Biochemist: The target is a hemerythrin-like domain-containing protein from Planctomycetota.

Target sequence: MVKLIEEFKKEHSLIVDTLSKSRKIGVDSREGQDKILSAKDFILAHLKKEDEKLYPLLRKAAKSSQRLKELLGEFDKDMNEITSYILEFFNDYTATTGSELAMELEKFVTILERRILREETFLFAEFEKLHE

Starting minibinder: MLPTMDRAELHRYAHELNQQAGQSRSPEQRAYLARLHEELLREGGPRMSPEKVEDVRFALWYLELYAREDAERAAAAQ

Predicted starting complex, target first:
């Protein structure tokens, strides 16, 4: 269980690092584009893993914790919003190039980092408390 | 929650974040709350981005959930 949280944190770092390298290399370059596509795959796999291994345990615990129930309600809203945003970004990014794409990618990374930090700060802490 | 916070609200929230940073339940939470406190003090008021306001709102709401739970536990012990 602690090992699972460590895996999620590593996946978060991989996603952010991959997108940052794409920007650093050049978003129009073949290698930069390959990094963007790889990050899409990493994100989708990560979200699936959270849905299968993290949230079911938290929802079970929430049946007996009003605090956790309210917290999960907010994270469910956040997850729906971020999932839609992620899918929209990867659907649309091929229509932009150059400095516009680099700017949109920077905004995307900033949004992901904020959501990742919220997860690691609050949601993962609640999960770890269940396994003390 | 409001799109902006007035000066009195910002000062109250900064005090609360600072107090909770020293009493938080994990090192990660302490570091996050301390960062929000510093940013709120530095960027408070009209220059604070809507995203940062939302981060502060979420953090304070999370702390309120704990405060409510503690009050319920104290009431049950009466």
């Amino acid at each position: 269980m602690v090992k699972l949280i460590e895996e999620f944190k590593k996946e978060h770092s991989l996603i952010v690092d991959t997108l940052s390298k794409s920007r650093k290399i050049g978003v129009d370059s073949r290698e930069g584009q390959d990094k963007i596509l790889s990050a899409k795959d990493f994100i989708l796999a990560h979200l699936k893993k959270e849905d299968e291994k993290l949230y079911p345990l938290l929802r079970k615990a929430a049946k007996s914790s009003q605090r956790l129930k309210e917290l999960l309600g907010e994270f469910d809203k956040d997850m729906n919003e971020i999932t839609s945003y992620i899918l929209e970004f990867f659907n649309d990014y091929t229509a932009t190039t150059g400095s516009e794409l680099a700017m949109e990618l920077e905004k995307f990374v900033t949004i992901l980092e904020r959501r990742i930090l919220r997860e690691e700060t609050f949601l993962f802490a609640e999960f770890e408390k269940l396994h003390e | 929650m409001l799109p902006t916070m007035d000066r009195a609200e910002l000062h109250r929230y900064a005090h609360e974040l600072n107090q909770q940073a020293g009493q938080s339940r994990s090192p990660e939470q302490r570091a996050y709350l301390a960062r929000l406190h510093e940013e709120l003090l530095r960027e408070g008021g009209p220059r604070m981005s809507p995203e940062k306001v939302e981060d502060v709102r979420f953090a304070l709401w999370y702390l309120e959930l704990y405060a409510r739970e503690d009050a319920e536990r104290a009431a049950a012990a009466q």

Structural biologist: Every structure and outcome here is predicted, and none rests on a measurement.

Biochemist: The first step is Y66E, in the binder's third helix. Tyr66 rests against the target's Arg67 and hydrogen-bonds to its Glu126 and Lys129. What happens?

Structural biologist: The variant is predicted to bind better and becomes the working design. Glu66 forms a salt bridge with Lys129, which may outweigh the cost of sitting near the similarly charged Glu126.

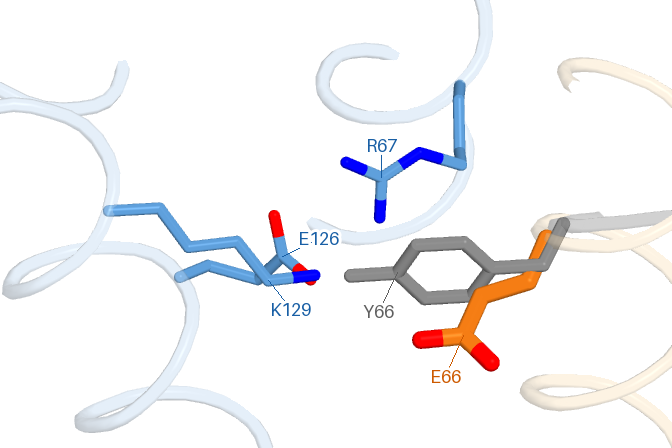
Y66E with target Arg67, Glu126 and Lys129, showing the old side chain in gray, the new one in orange and target residues in blue. Only one of the repeated predictions is pictured each time, with dashes for its possible hydrogen bonds; the text follows the consensus of the predictions, so the two can differ.

Biochemist: On the same helix, Trp61 lies against the target's Glu70, Leu71 and Glu74. What does W61Y do?

Structural biologist: Predicted binding is stronger, so the substitution is kept. Tyr61 gives up Leu71, still touches Glu74 and hydrogen-bonds to Glu70. A smaller ring with a hydroxyl may suit this acidic patch.

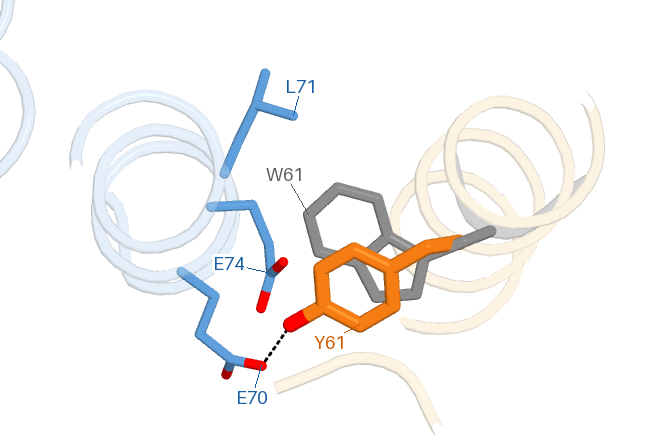
W61Y with target Glu70, Leu71 and Glu74.

Biochemist: And A59G? Ala59, also in the third helix, touches the target's Phe122.

Structural biologist: It is predicted to bind far worse, and alanine stays. Gly59 has no lasting contact with the target. Removing the methyl group probably leaves a gap beside Phe122, and glycine may also loosen the helix.

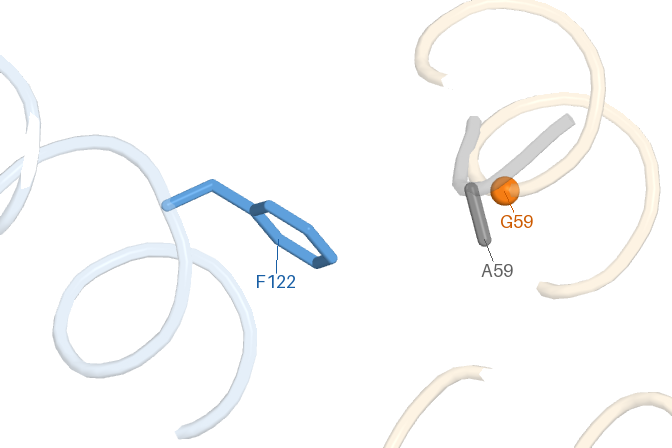
A59G with target Phe122.

Biochemist: In the binder's second helix, Gln29 touches the target's Thr121 and Phe122 and hydrogen-bonds to the Thr121 backbone. How does Q29V fare?

Structural biologist: Predicted binding is much weaker, so it is dropped. Val29 retains only Phe122. Its short, nonpolar side chain cannot make the hydrogen bond, and losing that hold on Thr121 is a likely cause.

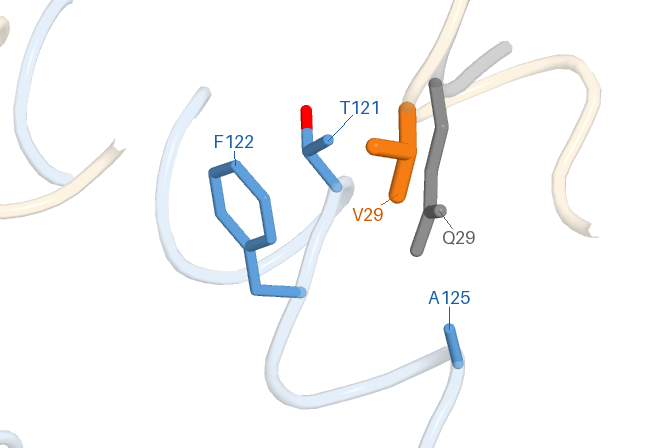
Q29V with target Thr121, Phe122 and Ala125.

Biochemist: What about L2N? Leu2 sits in a loop at the start of the binder, with no persistent target contact.

Structural biologist: This one is predicted to bind worse, and leucine remains. Asn2 finds no regular partner either. Some contacts shift elsewhere, but they don't clearly explain the result.

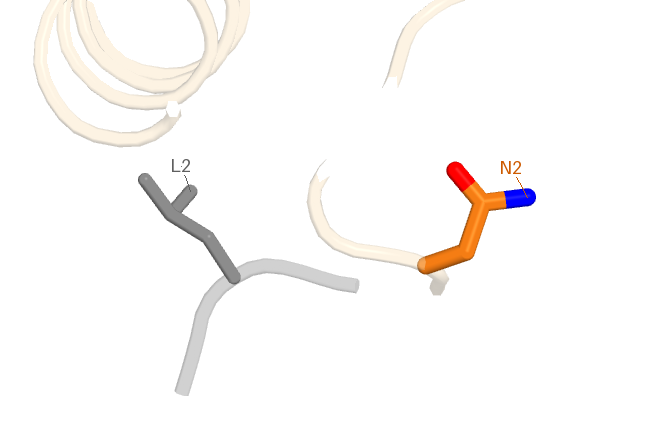
L2N, with the old binder laid onto the new pose and no target residue near enough to draw.

Biochemist: Back in the third helix, Tyr62 nestles against the target's Leu71 and Phe122 and hydrogen-bonds to its Glu126. What comes of Y62Q?

Structural biologist: Much weaker predicted binding, so the working design is unchanged. Gln62 still touches Leu71 and Phe122, but the hydrogen bond is gone. A flexible amide probably also covers those hydrophobic residues less well than a ring.

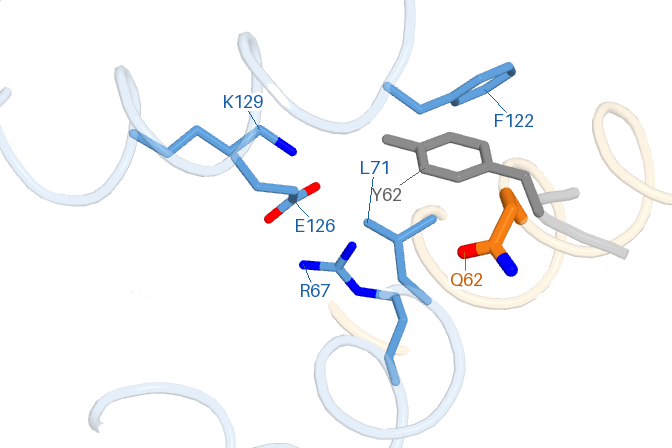
Y62Q with target Arg67, Leu71, Phe122, Glu126 and Lys129.

Biochemist: And Y62W, replacing the same tyrosine with the same partners?

Structural biologist: It too is predicted to bind far worse and is discarded. Trp62 touches the target's Arg67, Leu71, Phe122 and Glu126 but lacks the hydrogen bond. Both replacements lose that bond, which suggests that the placement of tyrosine's hydroxyl matters and that aromatic bulk alone is not enough.

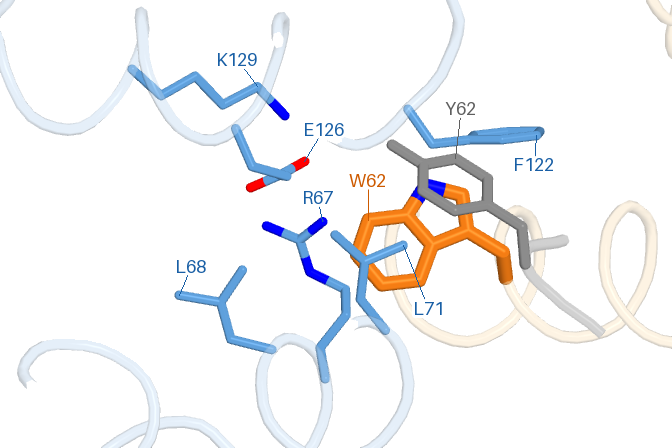
Y62W with target Arg67, Leu68, Leu71, Phe122, Glu126 and Lys129.

Biochemist: A turn away, the binder's Phe58 sits among the target's Leu71, Glu74, Phe75, Arg118 and Phe122. What does F58Y give?

Structural biologist: Predicted binding is far weaker, so phenylalanine stays. Tyr58 hydrogen-bonds to the Leu71 backbone and touches Leu71 and Glu74, but leaves Phe75, Arg118 and Phe122. Accommodating the hydroxyl seems to pull the ring out of a largely hydrophobic pocket.

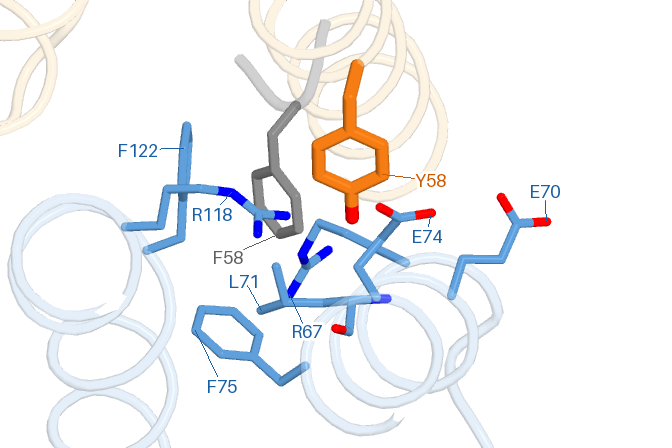
F58Y with target Arg67, Glu70, Leu71, Glu74, Phe75, Arg118 and Phe122.

Biochemist: The next step, E38R, reverses a charge in the binder's second helix, where Glu38 has no lasting target contact. What is the effect?

Structural biologist: The variant is predicted to bind better and is the new working design. Arg38 has no stable target partner either, but the binder shifts position. Its Gln19 now hydrogen-bonds to the target's Thr121, while its Gln29 loses the bond to that residue's backbone. Binder Glu51 also gains a backbone hydrogen bond with target Arg114. The benefit is presumably indirect, and the contacts don't show why the binder moves.

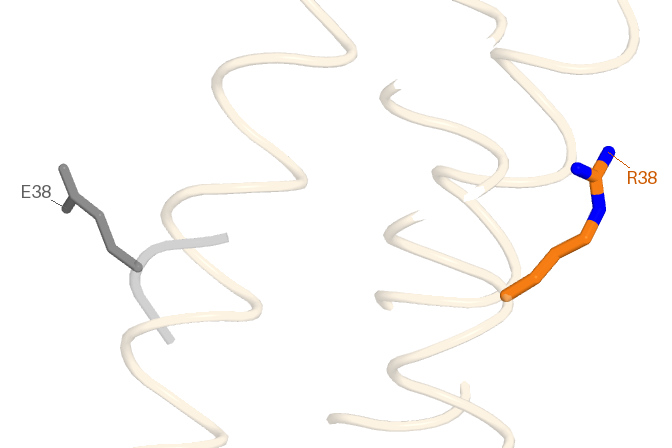
E38R, with the old binder laid onto the new pose and no target residue near enough to draw.

Biochemist: In this pose, the binder's Tyr62 touches the target's Leu71, Phe122 and Glu126, with hydrogen bonds to Glu126 and Lys129. What about Y62R?

Structural biologist: It is predicted to bind far worse and is set aside. The variant cannot be placed reliably on the target, so there are no new contacts to describe. Arginine could in principle pair with Glu126, but like glutamine and tryptophan it probably cannot reproduce tyrosine's fit.

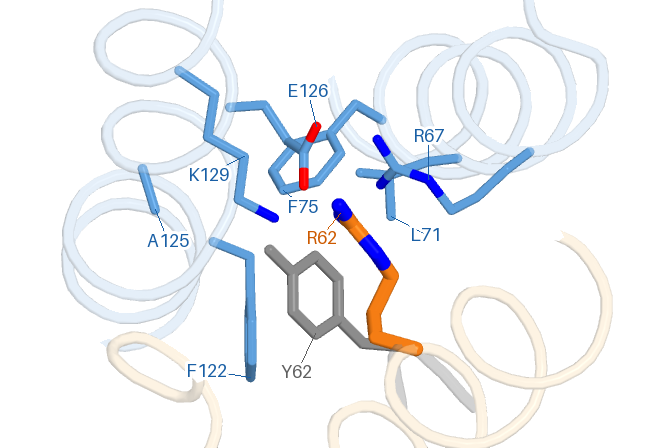
Y62R laid onto the earlier design's pose, with target Arg67, Leu71, Phe75, Phe122, Ala125, Glu126 and Lys129.

Biochemist: Gly22, in the binder's first helix, just grazes the target's Thr121, Phe122 and Ala125. How does G22H turn out?

Structural biologist: Predicted binding is much weaker, and glycine is retained. His22 does press against Thr121 and Phe122, but added contact need not be favorable. The helix may pass too close to the target to hold a ring comfortably.

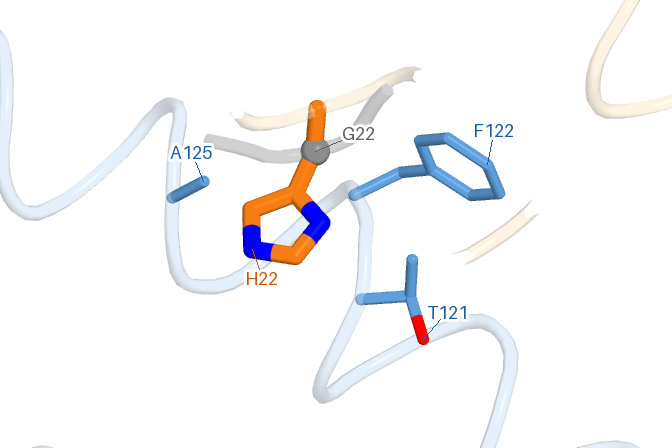
G22H with target Thr121, Phe122 and Ala125.

Biochemist: F58Y comes up again, now with Arg38 in the binder. Phe58 still contacts the target's Leu71, Glu74, Phe75, Arg118 and Phe122. What happens here?

Structural biologist: It is predicted to bind worse, so Phe58 remains. This time Tyr58 keeps Arg118 and Phe122 and loses Leu71, Glu74 and Phe75. In both settings tyrosine reaches only one side of the pocket, which suggests that phenylalanine's advantage lies in spanning it.

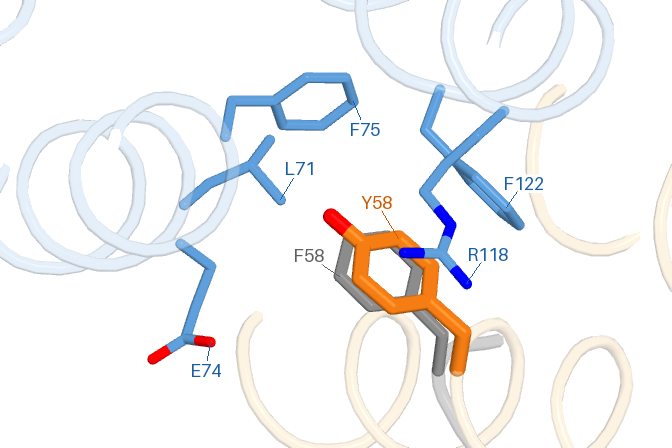
F58Y with target Leu71, Glu74, Phe75, Arg118 and Phe122.

Biochemist: E66Y restores a starting residue. The binder's Glu66 currently touches the target's Arg67, lies near its Glu126 and forms a salt bridge with its Lys129. How does the reversal fare?

Structural biologist: Predicted binding is stronger, and tyrosine rejoins the working design. Tyr66 leans on Arg67 and hydrogen-bonds to Glu126 and Lys129, without putting two negative charges together. The preference has flipped since the first step, so it apparently depends on context. W61Y and E38R both came in between, and neither can be singled out as the cause.

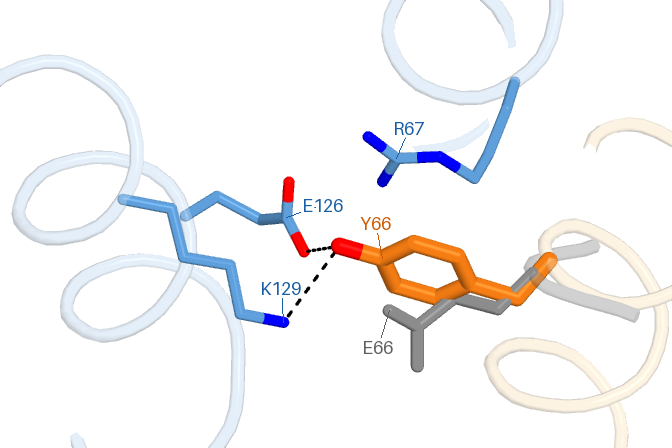
E66Y with target Arg67, Glu126 and Lys129.

Biochemist: Asp55, in the binder's third helix, makes a salt bridge with the target's Arg114. What does D55E do?

Structural biologist: Predicted binding is about the same, so aspartate stays. Glu55 lies against the target's Arg114 and Arg118 and moves the salt bridge to Arg118, while the binder's Glu51 lets go of Arg114. The gains and losses may simply cancel.

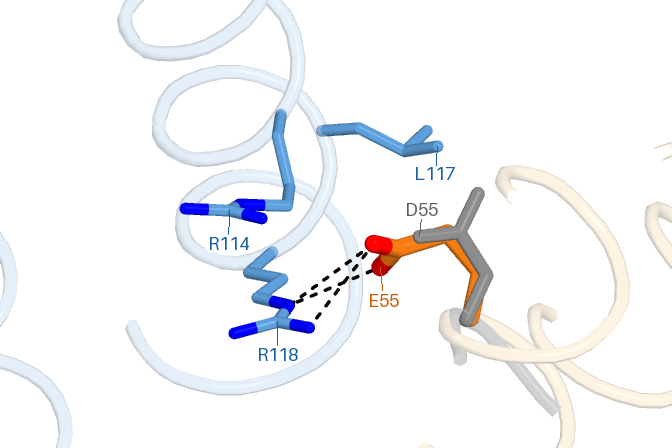
D55E with target Arg114, Leu117 and Arg118.

Biochemist: And G22E? The binder's Gly22 now brushes the target's Thr121, Phe122, Ala125 and Lys129.

Structural biologist: That variant is predicted to bind far worse and is not kept. Glu22 touches Thr121 and Ala125 but makes no salt bridge with Lys129. Along the same helix, His15 loses the target's Leu117, and Gln19 loses its hydrogen bond to Thr121. As with histidine, crowding is the likely problem.

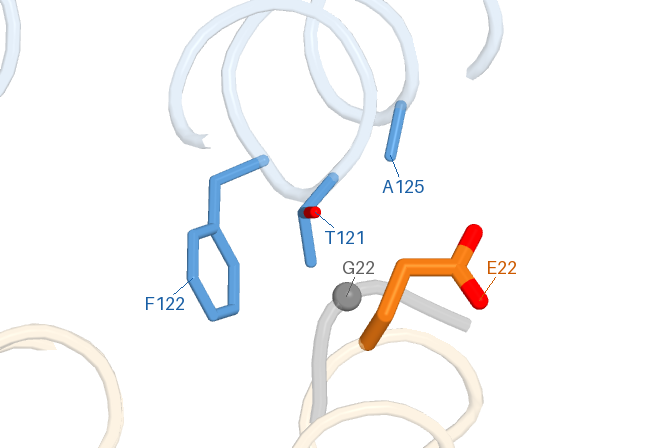
G22E with target Thr121, Phe122 and Ala125.

Biochemist: Q19N shortens that first-helix glutamine, which hydrogen-bonds to the target's Thr121. What follows?

Structural biologist: Predicted binding is essentially unchanged, and the working design keeps glutamine. Asn19 only skims Thr121, and the binder's His15 again parts from the target's Leu117. Those contacts seem to contribute little, so their loss alone is unlikely to explain G22E.

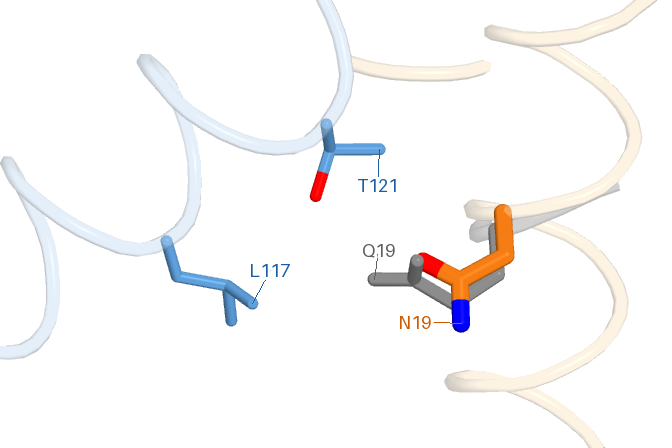
Q19N with target Leu117 and Thr121.

Biochemist: Which design comes out best overall?

Structural biologist: The working design after E66Y. With position 66 back to tyrosine, it differs from the start only by E38R and W61Y. It is predicted to bind far better than the starting design, and its interface is modelled with confidence.

Final sequence: MLPTMDRAELHRYAHELNQQAGQSRSPEQRAYLARLHRELLREGGPRMSPEKVEDVRFALYYLELYAREDAERAAAAQ

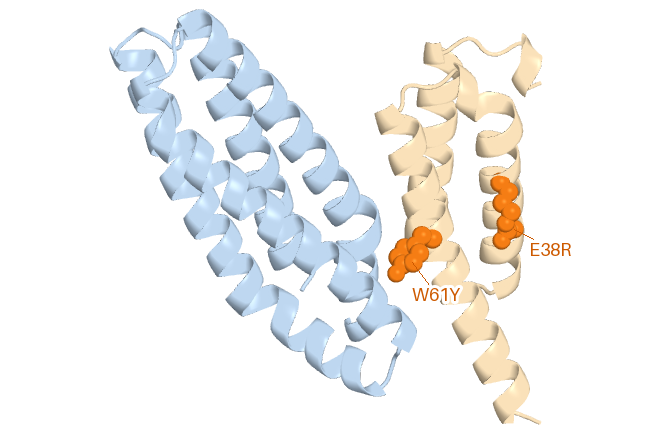
The whole final complex, with the target in pale blue, the binder in pale orange and the side chains that differ from the start as orange spheres.

Biochemist: So what does this target want from a binder?

Structural biologist: The predictions favor a helix that closely covers the target's hydrophobic patch of Leu71, Phe75 and Phe122. On the binder, that means phenylalanine at 58 to span the pocket, alanine at 59 against Phe122, and tyrosine at 62, whose hydroxyl reaches the target's Glu126 and Lys129.

Around that core, they favor tyrosine over tryptophan at binder position 61, arginine over glutamate at 38 and, with those in place, tyrosine at 66. Either acid serves at 55, facing the target's Arg114 and Arg118, and either amide serves at 19. The binder's Arg68 and Glu69 pair with the target's Glu70 and Arg67, respectively, though no step tests them.

The predictions argue against bulky side chains at binder position 22, a hydroxyl on the ring at 58, glycine at 59, and glutamine, tryptophan or arginine at 62. Valine at 29 and asparagine at 2 are also disfavored, though both are tried only before E38R shifts the pose.